Side-chain replacements in a minibinder against fluorescence recovery protein

The binder covers a surface of the bacterial fluorescence recovery protein made up of helices and an adjoining loop. This surface combines a cluster of acidic side chains, several exposed phenylalanines and stretches of accessible backbone. No binding was measured, and all structures and outcomes described here are computed predictions.

Target sequence: MLRDIKWSPSEKKIAREAFNKAHEREMESIKFSLYEKVAAIKKDKDIWELHNYLSERRDQVDSKYDYRYSVLLNVFARLIMEGFLFEDDLVGLSDEKIAIIDKFCSL

Starting binder sequence, 83 residues: DLLKKIVKKIEKFLKENLDEIIKTGIRLLKKDPNGRGLRRFIQSIQRRYAKENGPMSIEAYKVLAARGKALAEKVKEIVKKEQ

Predicted structure:
Amino acid sequence: MLRDIKWSPSEKKIAREAFNKAHEREMESIKFSLYEKVAAIKKDKDIWELHNYLSERRDQVDSKYDYRYSVLLNVFARLIMEGFLFEDDLVGLSDEKIAIIDKFCSL
Amino acid sequence: DLLKKIVKKIEKFLKENLDEIIKTGIRLLKKDPNGRGLRRFIQSIQRRYAKENGPMSIEAYKVLAARGKALAEKVKEIVKKEQ
């Protein structure tokens, strides 16, 4: 789908930084969620539910953070829709790339 | 239970700022009909919430993003009806 999109050296740098910022935001958010859930433990069952929650979060992070240029605009759109990436992080990407990301977000 | 508290807090913030958000959003969408200006503005509201409320859970991020998208759609509907 995105195979013919070219990435200049400056765009590759912007993309790597944006990808890393989104990942850092998500990991900090997982850390905070963990803190809240630990504080809310009341029953032994809650401990095992916390384990399941973290396993699900790991699966999501592992599948979502895919740094292949062929799918990267889709990755960015997903991260924007989930709130971990902002269009201000992508300043310097071509208008074509931003338009593609915007179109994915509207769907 | 935690989810309900997260939703209430975010909705309170958005209600307190709703008139500003809608008014500014309409102006930006009319100025830039492709919606890029509106989306950047809604994202700035999300960042303002995060700055004022500190670290956020995954659930809070998701709720905030979903509510921001809903506000953007509401703005689009208002502008469409005015045409």

In the starting model, the binder's second helix presents R36, R39, R40 and R47 to the target's acidic D88, D95, D102 and E87. The following loop and the start of the third helix lie against target S29, F32, S33 and F84. Each candidate carries one or more replacements in the binder and is compared with the template, meaning the best design up to that point.

The E16K candidate is predicted to bind about as strongly as the template. Position 16 lies in the binder's first helix, where neither glutamate nor lysine keeps a steady contact with the target. The charge reversal probably has no partner to act on, and it is not carried forward.

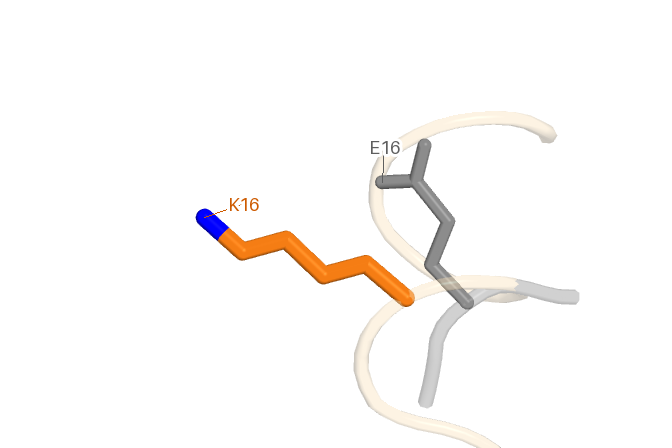
E16K, with no target residue near enough to draw; close-ups show the old side chain in gray, the new one in orange and target residues in blue. Here and below, any dashes link polar atoms that lie close in one sampled model; the text counts only contacts that most of the models share.

The binder carrying S57Y falls far below the template in predicted binding. Loop residue S57 rests against target F32 and S33, and its backbone hydrogen-bonds to target S29. With tyrosine, the model cannot place the binder reliably. A plausible reading is that a large ring does not fit where the loop runs so close to the target helix.

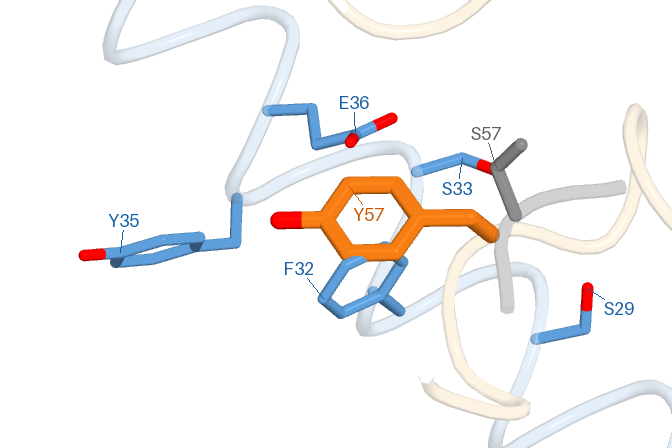
S57Y overlaid on the template's pose, with target S29, F32, S33, Y35 and E36.

R39L amounts to a downgrade in predicted binding. In the second helix, R39 lies against target E87 and D102 and forms salt bridges with both. Leucine touches target E87 and L107 but cannot pair with a carboxylate. Binder R36 picks up a salt bridge to D102, which apparently does not make up for the loss.

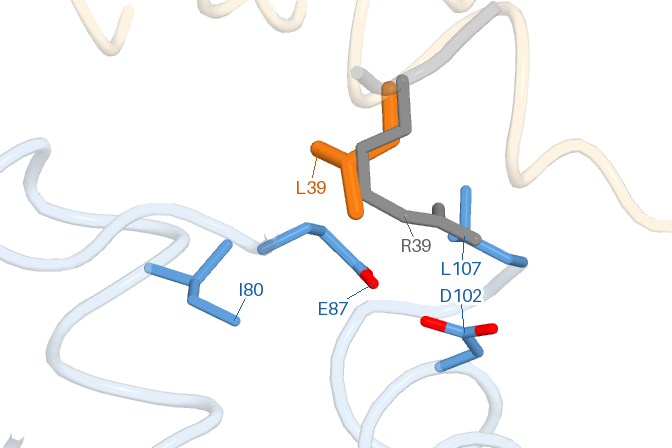
R39L, with target I80, E87, D102 and L107.

Following R36A, predicted affinity drops sharply. Binder R36, also in the second helix, forms a salt bridge with target D95 and lies against target I98. Alanine has neither the charge nor the reach for these interactions, and the candidate yields no dependable binding pose. The starting design remains the template.

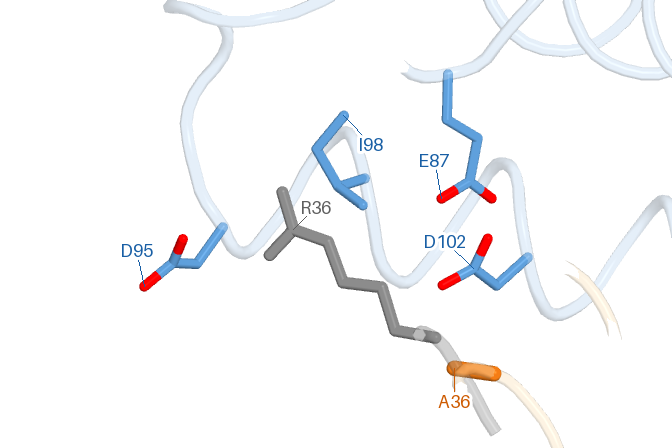
R36A, with target E87, D95, I98 and D102.

The R36H+I58T+E59K candidate appears in the model to bind less strongly than the template. Histidine keeps the contact with target I98 and hydrogen-bonds to target E87, but the salt bridge to D95 is gone. At the start of the third helix, threonine still touches target S29 and F84, yet lacks the contact of I58 with target I30 and its backbone hydrogen bonds to S29 and S33. Lysine gives up the hydrogen bond from E59 to target Y53. The backbone of binder M56 and S57 also releases S29, so the loop seems to loosen, although no single replacement can be blamed.

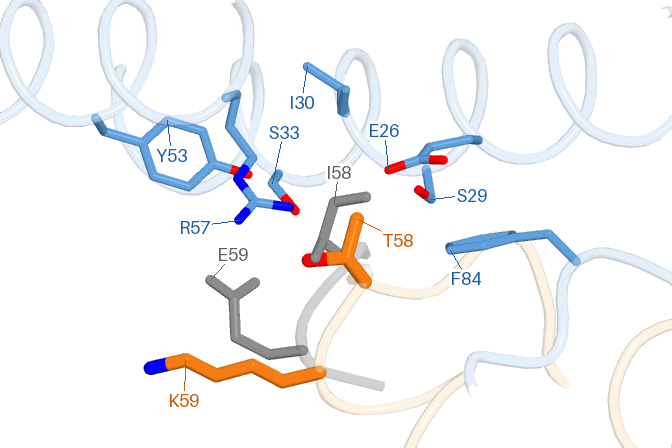
I58T+E59K, with target E26, S29, I30, S33, Y53, R57 and F84.

With S57I, the binder greatly underperforms the template in predicted binding. No reliable pose retains the serine's contacts with target S29, F32 and S33. Branched isoleucine and aromatic tyrosine differ in shape, but both are larger and less polar than serine, which suggests that this loop position needs a small, polar residue.

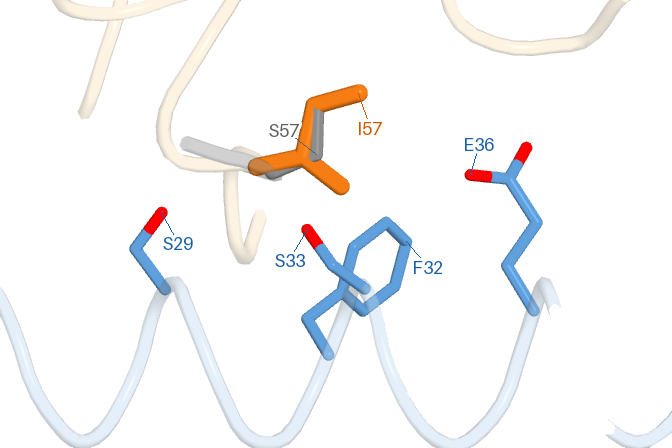
S57I, with target S29, F32, S33 and E36.

R36M+R39H+Y61E represents a large predicted downgrade. The candidate removes the arginines that pair with target D95, E87 and D102. It also puts a carboxylate in place of the third-helix tyrosine that lies against target S29 and F84. The model finds no convincing placement. Loss of positive charge opposite an acidic surface is a likely contributor, but the individual effects cannot be separated.

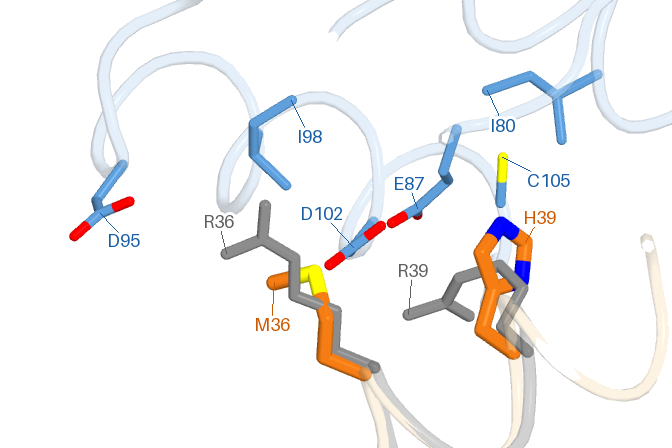
R36M+R39H overlaid on the template's pose, with target I80, E87, D95, I98, D102 and C105.

After A65N, predicted affinity rises substantially. Alanine at this third-helix position only grazes target M81, E82 and G83. Asparagine reaches far enough to lie against E82 and hydrogen-bond to its backbone, so the gain plausibly comes from a short amide meeting an available backbone group. The second helix adjusts as well: binder Q43 adds a hydrogen bond to the backbone of target L85, R40 settles against target E87, and R36 exchanges target D95 for D102. This candidate becomes the template.

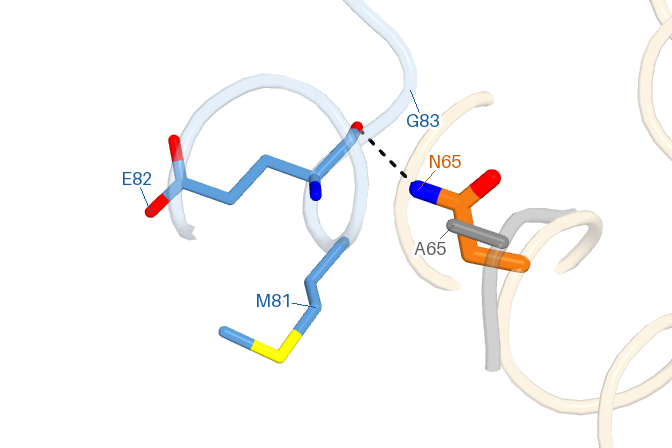
A65N, with target M81, E82 and G83.

The I6G candidate is predicted to bind far less strongly than the new template. I6, in the first helix, makes only marginal contact with target E36, and glycine makes no steady contact. The larger changes occur elsewhere: binder Q43 and Q46 lose their hydrogen bonds to the backbone of target L85 and G83, and binder E59 loses a salt bridge to target K37. Glycine favors helices poorly and removes hydrophobic bulk, so the replacement may disturb the fold that positions these residues.

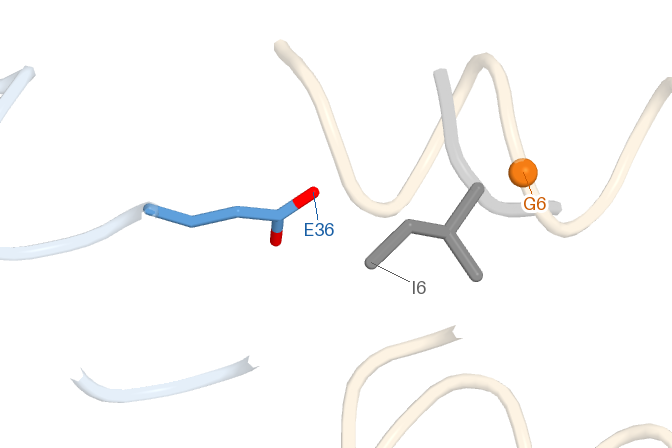
I6G, with target E36.

The binder carrying L2K+Q43Y+I58P ranks far below the template in predicted binding, with no trustworthy pose. In the template, L2 of the first helix touches target E36, and Q43 lies on target F86 while hydrogen-bonding to the backbone of L85 and E87. I58 contacts target S29, I30, R57 and F84 and makes backbone hydrogen bonds to S29 and S33. Tyrosine lacks the glutamine's amide and proline lacks a backbone NH. Either could be costly, as could the charge introduced at position 2.

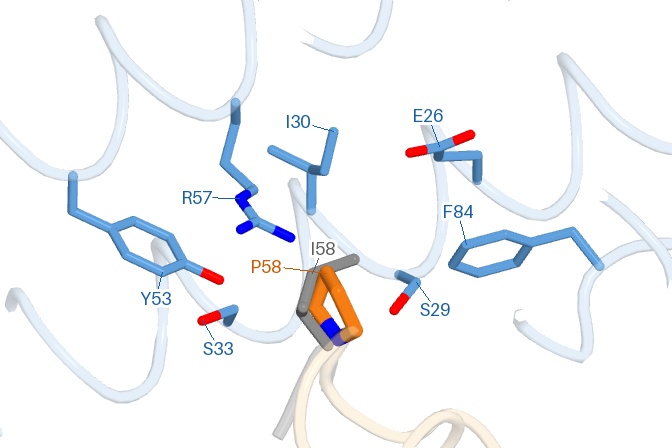
I58P, with target E26, S29, I30, S33, Y53, R57 and F84.

E16K, now tested alongside N65, counts as neutral for predicted binding. Neither side chain engages the target steadily, in agreement with the earlier test of this position. The template keeps E16.

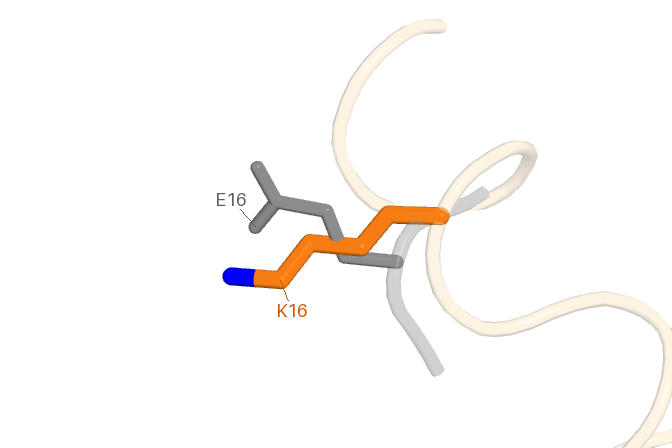
E16K, with no target residue within drawing range.

Following R39K, predicted affinity decreases steeply. In this template, R39 forms salt bridges with target E87 and D102 and touches target L107. Lysine preserves the charge, yet the binder no longer docks with confidence. Arginine's longer reach and broad guanidinium group may be needed to span the two carboxylates. The contacts do not explain why lysine costs more here than leucine did in the starting design.

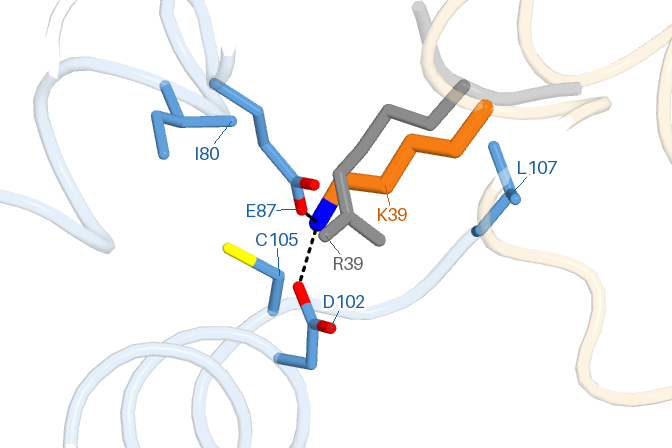
R39K, with target I80, E87, D102, C105 and L107.

The L3Q+L28A+Y61R candidate seems, by prediction, to bind more strongly than the template. Positions 3 and 28 in the first helix have no steady target contact before or after. Y61 lies against target S29, G83 and F84. Arginine retains the contacts with G83 and F84 and adds hydrogen bonds to S29 and the backbone of G83. Nearby, binder S57 and E59 gain hydrogen bonds to target E36 and S33, respectively, and P55 reaches target E28. Binder R36 loses its bridge to D102, and Q43 and Q46 lose hydrogen bonds to the L85 and G83 backbone. R61 is the most direct explanation for the net gain, but it is not tested alone. All three replacements enter the template.

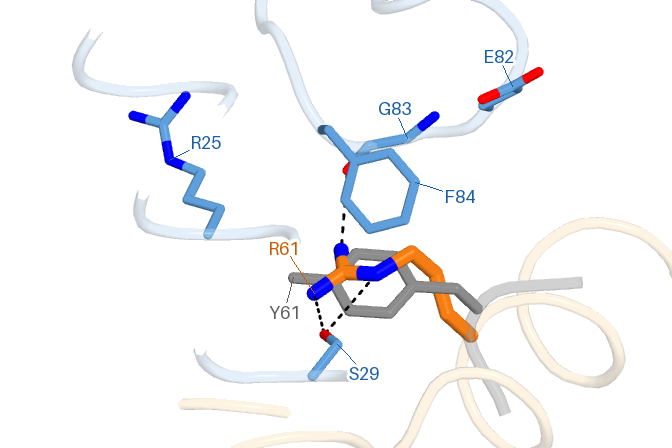
Y61R, with target R25, S29, E82, G83 and F84.

With L2I+R36K+Q43N, the binder trails the template by a wide margin in predicted binding. Isoleucine at position 2 keeps target E36 and trades K37 for A40. Binder R36, which now pairs with target E87 and lies on I98, gives way to a lysine that merely touches target D102. Asparagine still meets target F86 but lacks the hydrogen bond of Q43 to the E87 backbone, probably because it is shorter. Binder R40 also switches its salt bridge from target D88 to E87. These chemically conservative changes together seem to shift the fit of the second helix.

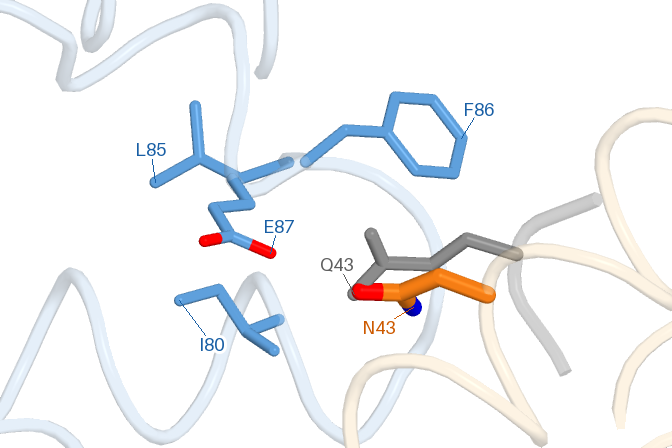
Q43N, with target I80, L85, F86 and E87.

R36Y is a major downgrade in predicted binding. Tyrosine lies against target E87 but loses both the salt bridge to it and the contact with target I98. A new contact between binder R39 and target I80 does not compensate. Taken with the alanine result, this suggests that bulk alone cannot replace arginine's combination of length and charge.

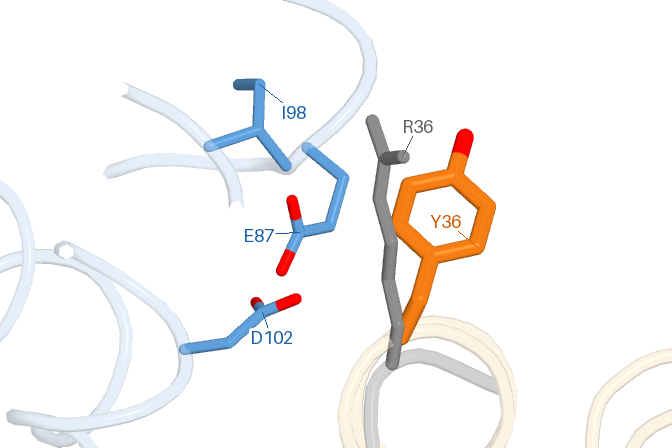
R36Y, with target E87, I98 and D102.

After R39M+Q46E+N65Q, predicted affinity falls relative to the template. Methionine turns to target I80 and gives up the salt bridges of R39 with E87 and D102. Position 46 in the second helix only brushes target G83 and F86 with either side chain. N65, which in this template hydrogen-bonds to the backbone of target M81, becomes a glutamine that bonds to the backbone of both M81 and E82. Binder R36 and R40 gain bridges to target D102 and E87, while R40 releases D88 and Q43 shifts its hydrogen bond from E87 to L85. The loss of R39 is a likely cause, consistent with the other replacements there, although it is not isolated.

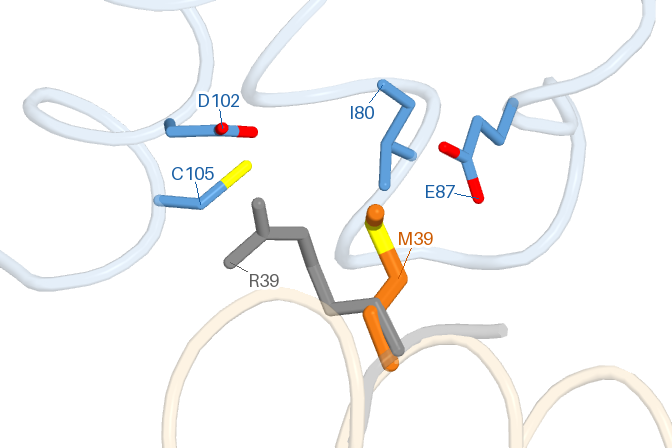
R39M, with target I80, E87, D102 and C105.

The N34S+A50E+K62E candidate is expected to bind more strongly than the template. Loop position 34 and second-helix position 50 have no steady target contact in either form. In the third helix, K62 places a positive charge near target R57, whereas glutamate removes this like-charge pairing and makes only slight contact. Binder Q46 regains its hydrogen bond to the G83 backbone, and I58 forms a backbone-to-backbone hydrogen bond with target S29. Reduced repulsion may contribute, but so may indirect effects of the other replacements. All three are carried forward.

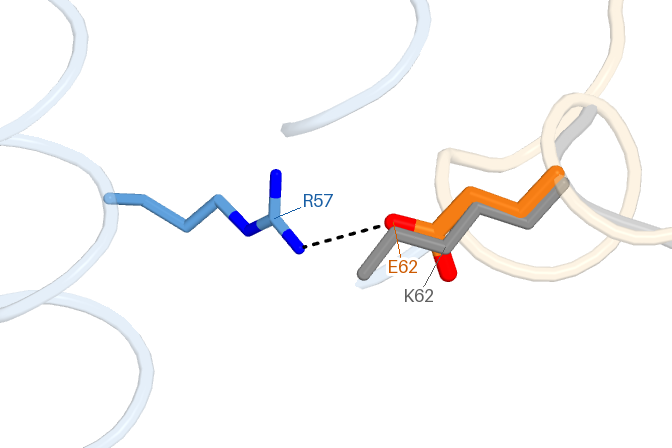
K62E, with target R57.

The binder carrying V7T+I26V+E62K roughly matches the template in predicted binding. Positions 7 and 26 in the first helix make no steady target contact before or after. Lysine at position 62 restores the like charge near target R57 with no evident net cost. This weakens the case that K62E alone drives the preceding gain, which the contacts leave largely unexplained. The template is unchanged.

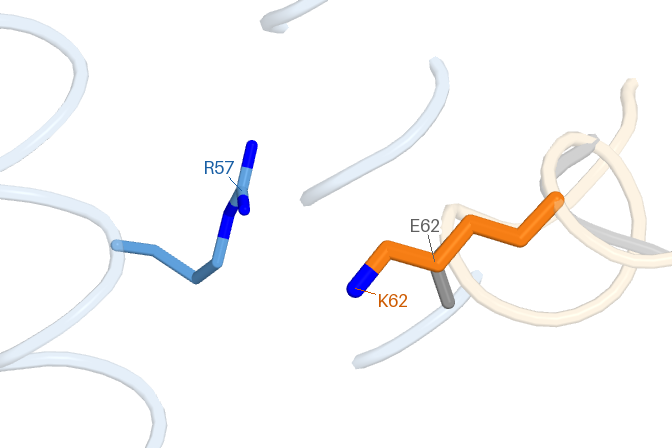
E62K, with target R57.

The best design overall carries L3Q+L28A+N34S+A50E+Y61R+K62E+A65N. It is predicted to bind far more strongly than the starting design, and its interface is modelled with confidence.

Final binder sequence: DLQKKIVKKIEKFLKENLDEIIKTGIRALKKDPSGRGLRRFIQSIQRRYEKENGPMSIEAREVLNARGKALAEKVKEIVKKEQ

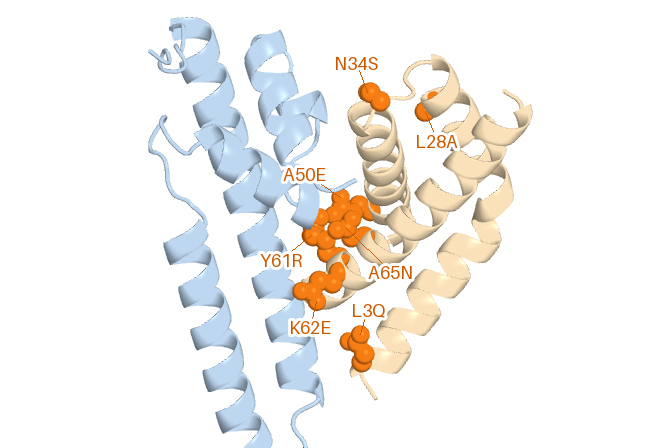
The whole final complex, with the target in pale blue, the binder in pale orange and the side chains that differ from the start as orange spheres.

The predictions favor a binder that meets the target's acidic patch with arginines. Binder R36 pairs with target E87 while lying on I98, R39 spans target E87 and D102, and R40 pairs with target D88. Every candidate that replaces R36 or R39 loses predicted affinity, including those with lysine. Along the target's loop, the predictions favor side chains that hydrogen-bond to backbone: Q43 to E87, Q46 and R61 to G83, and N65 to M81. Of these, asparagine at position 65 is the only gain shown in isolation.

Against the target helix bearing S29 and S33, the favored arrangement has a small serine at binder position 57, a hydrophobic isoleucine at 58 that reaches target I30 and F84, and a glutamate at 59 that engages target S33, K37 and Y53. Support for the latter two comes only from combined replacements. Charge appears to matter little at binder position 16, and its role at 62 is uncertain. The predictions disfavor bulk at position 57, glycine in place of I6, and any substitute tested for the arginines at 36 and 39.